Reshaping a minibinder for a SWIM-type domain protein

The starting design is a 71-residue minibinder that lays two helices and a short strand against a SWIM-type domain-containing protein from Achromobacter. All structures and outcomes here are computed predictions, plausible but untested by experiment.

Target sequence, possibly one domain of the protein: MANTVQITATPKPFVVFLRGLDARVARTKATGMFDDESRYMELGYSQMLAHVQGREDFSRGRDAENVPPLLADVAELASAWVDGWNAAEESIAMAECSCCYDGFGNPCPHHG

Starting binder: MKRYRHEANGRPDKELKKAVEKLLKELFKESEEEMAKAKSPKEREKAIEKLMAKIYLKLKALGVRFDSLFD

Structure prediction before any mutation:
């Protein structure tokens, strides 16, 4: 658990989210694992985090070409990011095409 | 999910962001090389701890808010 992020000496902090940092850290941690099963699971976790980042980046209006630089040099992470971006785009397209599904319980919040 | 909300000076976010990303890529590469040379799992765990500490200190020194280091 992170102990403390109380930083009081910084006069003008920039708030910058570094897209994909968590996925890249997990990928790097995986390269340090000796146990094959643990390494495989951590690699999968890193790809899941990249996928989630892609979904978030779509919802924030980022282009599909704007792969996070921290992920772009690792093919598996870049691919996972793109898959997440595409999945989010597809989900919105389906919602817009199928507004107010009359067959099942969720009154469509219009386009969303 | 907070995004960059304000700037301290002129063109700080694009150039700063590129510099931070380049720095982090270098740190990741160094850590992977260090882990490849490690002779025990304990040395590899130490390399990861050093990486996390370097990321934290470098971002703090640049005034970049560091919202999550995932374990």

The binder's first helix sets F28 against target L21, R24, V25 and T28, while E32 forms salt bridges with target R24 and R27. The second helix reaches target G32 and F34, and the strand pairs with the backbone of target F14. Throughout, residues belong to the binder unless marked as the target's.

The first candidate is F66→Y, on the strand, where phenylalanine has no lasting target contact. It ranks higher and becomes the running best. The tyrosine rests against target L18 and L21, the pose shifts, and backbone hydrogen bonds form with target V16 and L18. A ring with a polar group may seat the strand better.

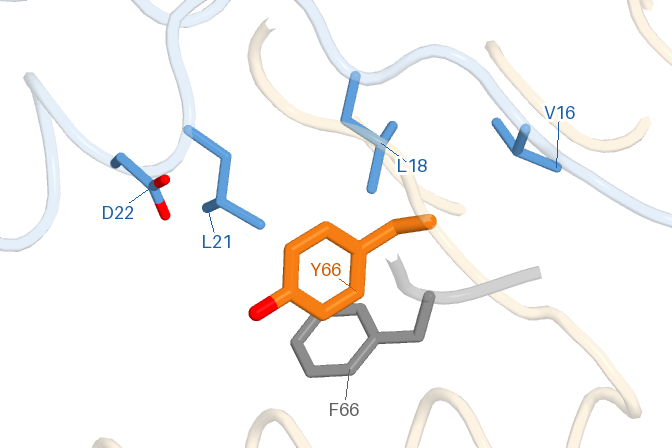
F66→Y near target V16, L18, L21 and D22, with the old side chain gray, the new one orange and target residues blue. Throughout, dashed lines are the polar contacts of just the one model drawn; the text goes by what most predictions agree on, which may be fewer bonds.

Next comes S31→A + S68→K. In the first helix, S31 grazes target T28, while loop residue S68 touches target L21 and hydrogen-bonds to target D22. The ranking holds level, and neither replacement is kept. Lysine loses the serine's contacts and D67 loses its backbone bonds to the target, so the contacts do not explain the tie.

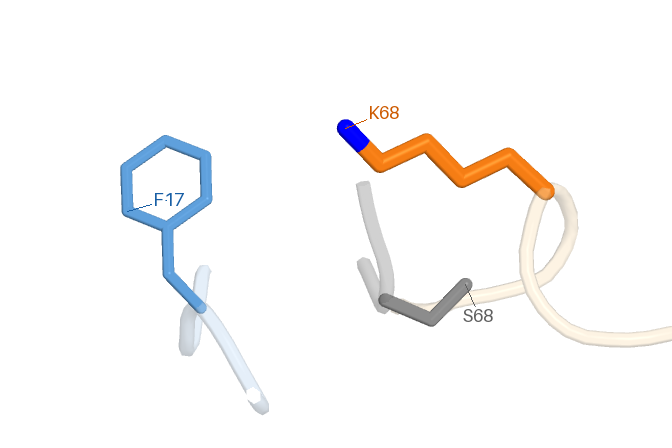
S68→K beside target F17, with the old binder laid onto the new pose.

K25→L + P41→R alters both helices. K25 lies against target P69 and L70, bonding to the former's backbone, and P41 touches target F34. The pair ranks higher and is carried forward. Leucine keeps the contact with target L70, while arginine only brushes target F34. Leucine may suit its nonpolar neighbor better, though either replacement could be responsible.

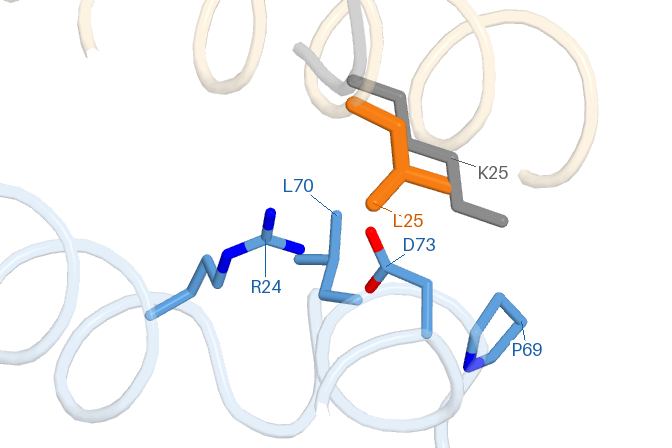
K25→L among target R24, P69, L70 and D73.

In K17→I + D67→S, the first-helix lysine touches target V16, bonds to the backbone of target F17 and sits near target R19 and R62. D67, just past the strand, touches target V15. This candidate ranks higher, and both replacements stay. Isoleucine still meets target V16, and serine meets target F17. Removing a positive charge near two arginines plausibly helps, but that effect is not isolated.

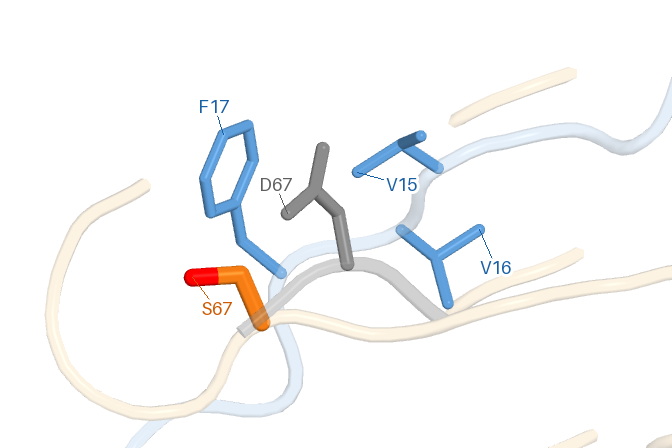
D67→S alongside target V15, V16 and F17.

S31→G removes the side chain that grazes target T28. The rank is essentially unchanged, so serine stays. Glycine makes no lasting contact, suggesting that this position contributes little.

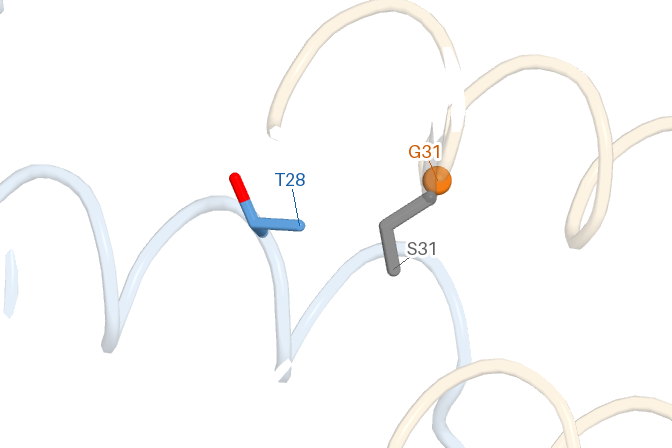
S31→G next to target T28.

R44→Y replaces a second-helix arginine that leans on target G32 and F34. It ties with the running best and is set aside. Tyrosine touches target K29, G32 and M33 and bonds to the backbone of target K29, but contacts lost at L24 and I48 may offset that.

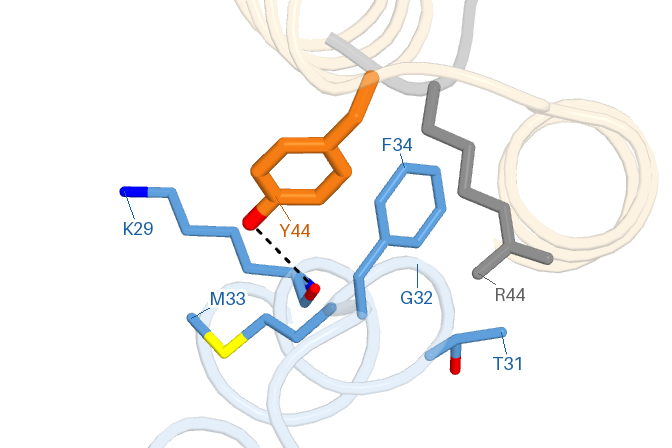
R44→Y with target K29, T31, G32, M33 and F34.

R5→K + Y66→H pairs a loop residue lacking steady contact with the tyrosine on target L18 and L21. The result ranks neither higher nor lower and is not adopted. K5 remains free, while histidine holds on to target L21. A smaller polar ring seems tolerable, even though R65 loses its backbone bond to target V16.

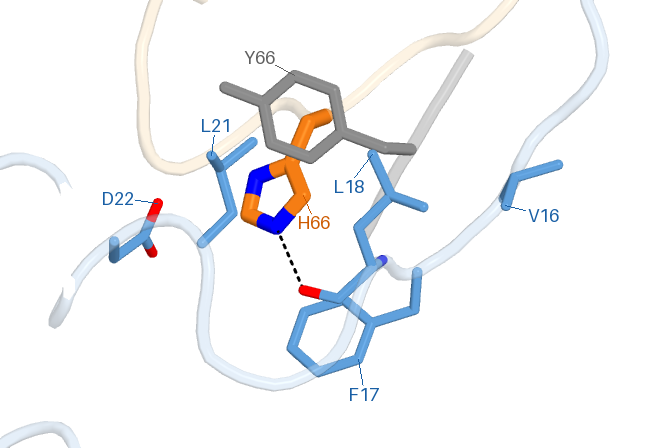
Y66→H near target V16, F17, L18, L21 and D22.

F70→E changes a residue in the binder's tail that only skims target E56 and R60. It ranks far higher and becomes the running best. Glutamate forms salt bridges with target R60 and R62 and lies against target F17. Elsewhere, Y4 and H6 reach target F14, and P12 reaches target V16. Pairing with two arginines likely outweighs any repulsion from nearby target D57.

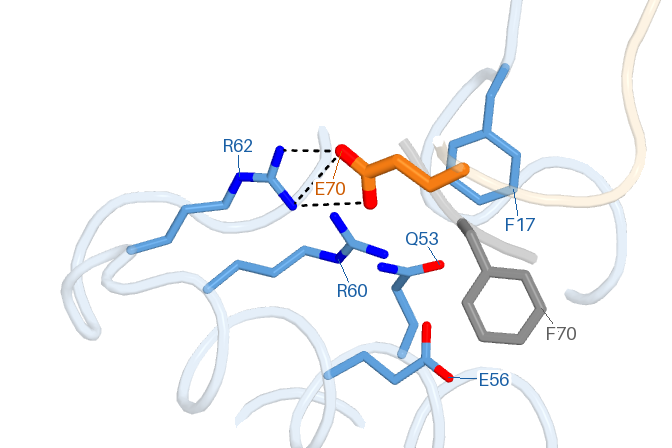
F70→E among target F17, Q53, E56, R60 and R62.

In E32→K + Y66→N, the glutamate pairs with target R24 and hydrogen-bonds to target T28, while the tyrosine touches target L21. The candidate ranks far lower and is dropped. Lysine finds no steady partner, whereas asparagine touches target L18 and L21 and bonds to the former's backbone. Reversing the charge beside an arginine is the likelier cause, although losing the ring may contribute.

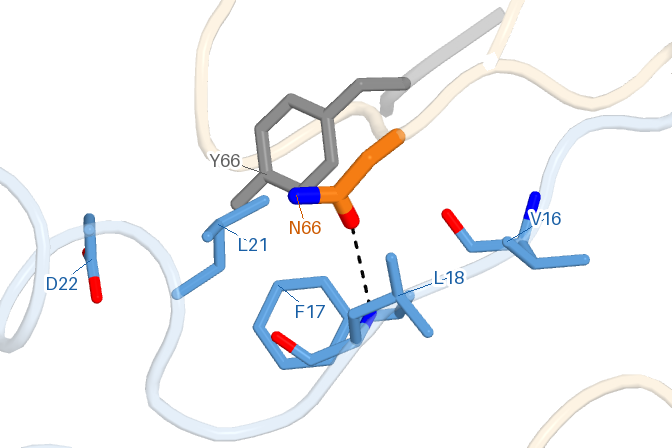
Y66→N near target V16, F17, L18, L21 and D22.

F28→D swaps out the first-helix ring nestled among target L21, R24, V25, T28 and L70. This ranks far lower, so phenylalanine stays. Aspartate makes a salt bridge with target R24 and a hydrogen bond to target T28, but the leucine and valine contacts vanish and the binder adopts a different pose. Polar bonds apparently cannot substitute for this hydrophobic anchor.

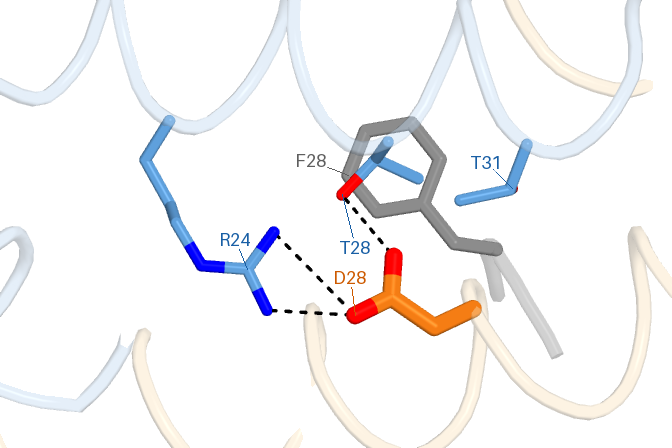
F28→D with target R24, T28 and T31, the old binder laid onto the new pose.

P12→D + L24→M replaces a loop proline on target F14 and V16 and a first-helix leucine on target L21. The pair ranks lower and is discarded. Aspartate makes no lasting contact, methionine just brushes target L18 and L70, and Y4 and H6 leave target F14. Thinner nonpolar contact at either site could account for the decline.

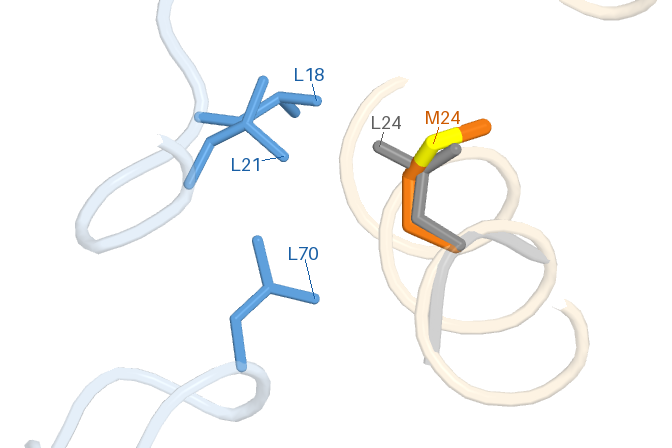
L24→M beside target L18, L21 and L70.

L51→Y + G63→L involves a second-helix leucine touching target T28 and the glycine before the strand, whose backbone bonds to target F14. It ranks lower, leaving the running best in place. Tyrosine has no steady partner, while the new leucine loses the backbone bond and meets target V5, Q6 and I7 in a shifted pose. Added bulk may disturb the strand pairing, though the two effects cannot be separated.

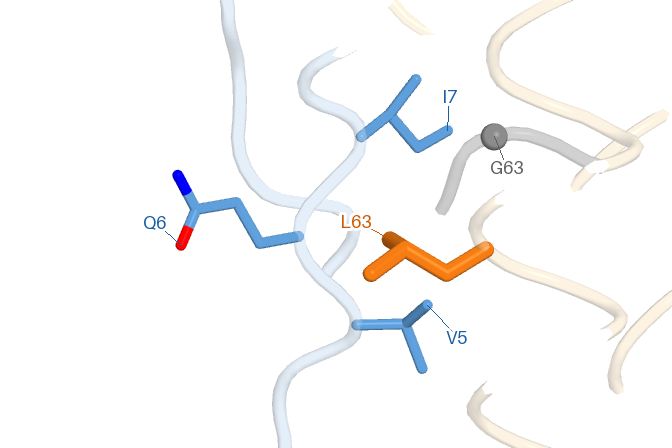
G63→L with target V5, Q6 and I7.

R3→E reverses the charge of a loop residue with no regular target contact. The ranking stays about the same, and arginine is retained. Glutamate finds no partner either, which probably explains the tie.

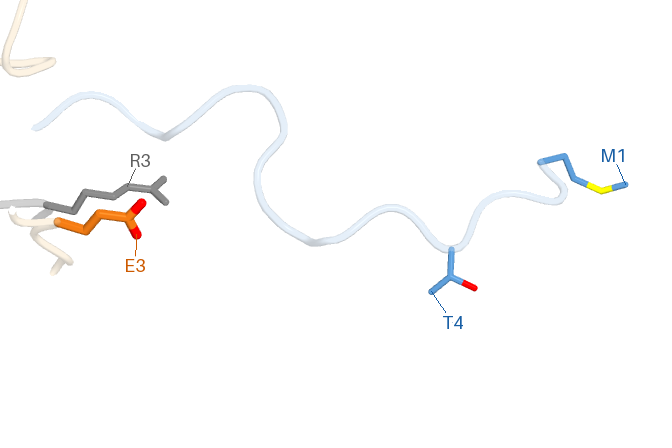
R3→E with target M1 and T4.

E32→Y + S67→A replaces the glutamate bonded to target R24 and T28, and the serine whose backbone pairs with target V16. Together they rank far lower, and neither is kept. Alanine preserves that pairing and adds a backbone bond to target L18, while tyrosine touches only target T31. Suspicion again falls on the lost salt bridge.

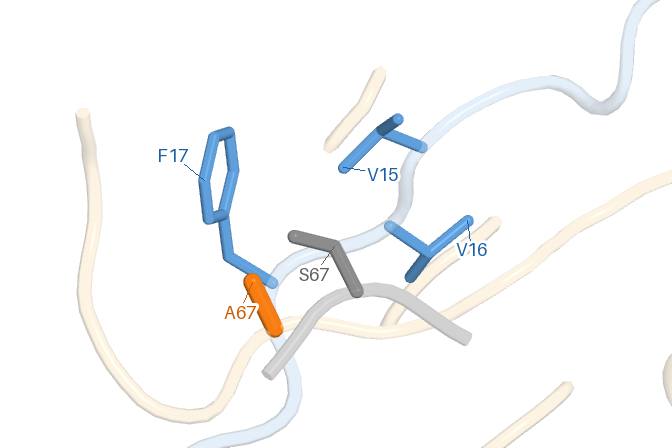
S67→A alongside target V15, V16 and F17.

M1→A trims the binder's first residue, which has no steady hold on the target. The candidate draws level and is not taken forward. Alanine is equally unengaged, so this side chain probably matters little.

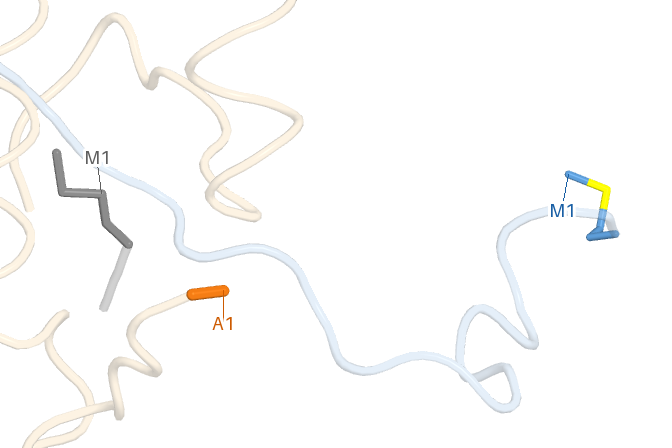
Binder M1→A with the target's own M1.

K29→Q + E32→D changes two first-helix residues. The lysine forms a salt bridge with target D73, and the glutamate bonds to target R24 and T28. The pair ranks higher and joins the running best. Glutamine hydrogen-bonds to target D73, and aspartate bridges both target R24 and R27. The shorter acid may fit this arginine pair better, although glutamine could share the credit.

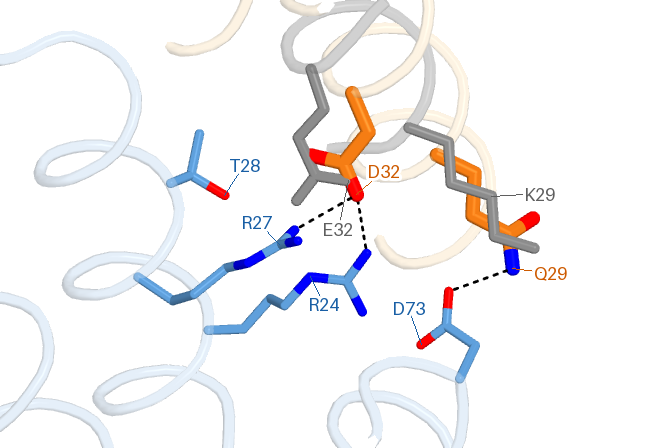
K29→Q + E32→D with target R24, R27, T28 and D73.

L59→F enlarges a second-helix residue that by now has no lasting target contact. No real change in rank follows, and leucine stays. The ring makes no steady contact either, so its extra bulk seems to offer nothing.

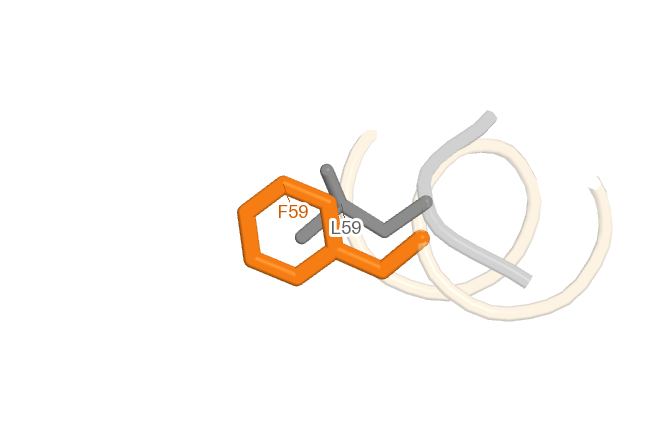
L59→F, with no target residue close enough to draw.

S40→G + S68→P alters two loop serines, the first without a target partner and the second lightly touching target F17. It ranks alongside the running best and is left out. Glycine stays free and proline grazes the same ring, suggesting that neither serine is essential.

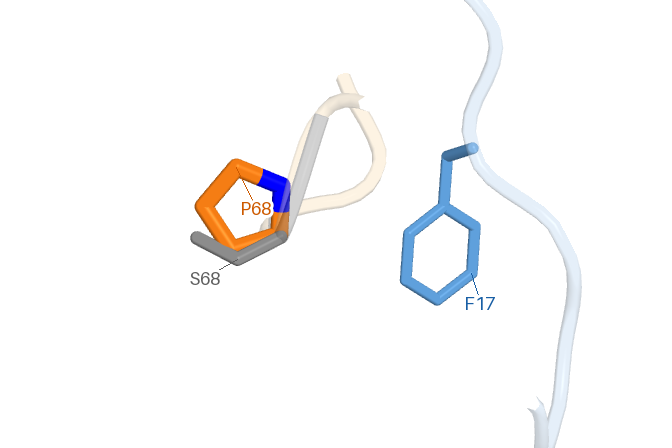
S68→P beside target F17.

The best design overall carries K17→I + K25→L + K29→Q + E32→D + P41→R + F66→Y + D67→S + F70→E. It ranks far higher than the start, and its interface is predicted with confidence.

Final binder: MKRYRHEANGRPDKELIKAVEKLLLELFQESDEEMAKAKSRKEREKAIEKLMAKIYLKLKALGVRYSSLED

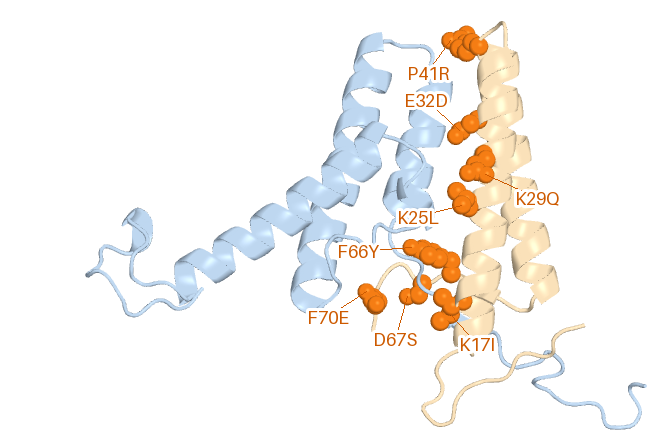
The final complex, with the target pale blue, the binder pale orange and side chains that differ from the start as orange spheres.

Against this target, the predictions favor a hydrophobic center flanked by acids. Binder position 28 wants a large nonpolar side chain against target L21, V25 and L70, and position 70 wants an acid facing target R60 and R62. Single replacements support both conclusions. Paired replacements consistently point to another acid at position 32, facing target R24 and R27.

The predictions also favor backbone pairing between binder residues 63 to 67 and target F14 and V16, with a polar ring such as tyrosine at 66. More tentatively, they favor glycine at 63, proline at 12 and nonpolar side chains at 17, 24 and 25. The things to avoid are an acid at 28 and, on the evidence of paired changes, losing the acid at 32, adding bulk at 63 or leaving a positive charge near target R19 and R62.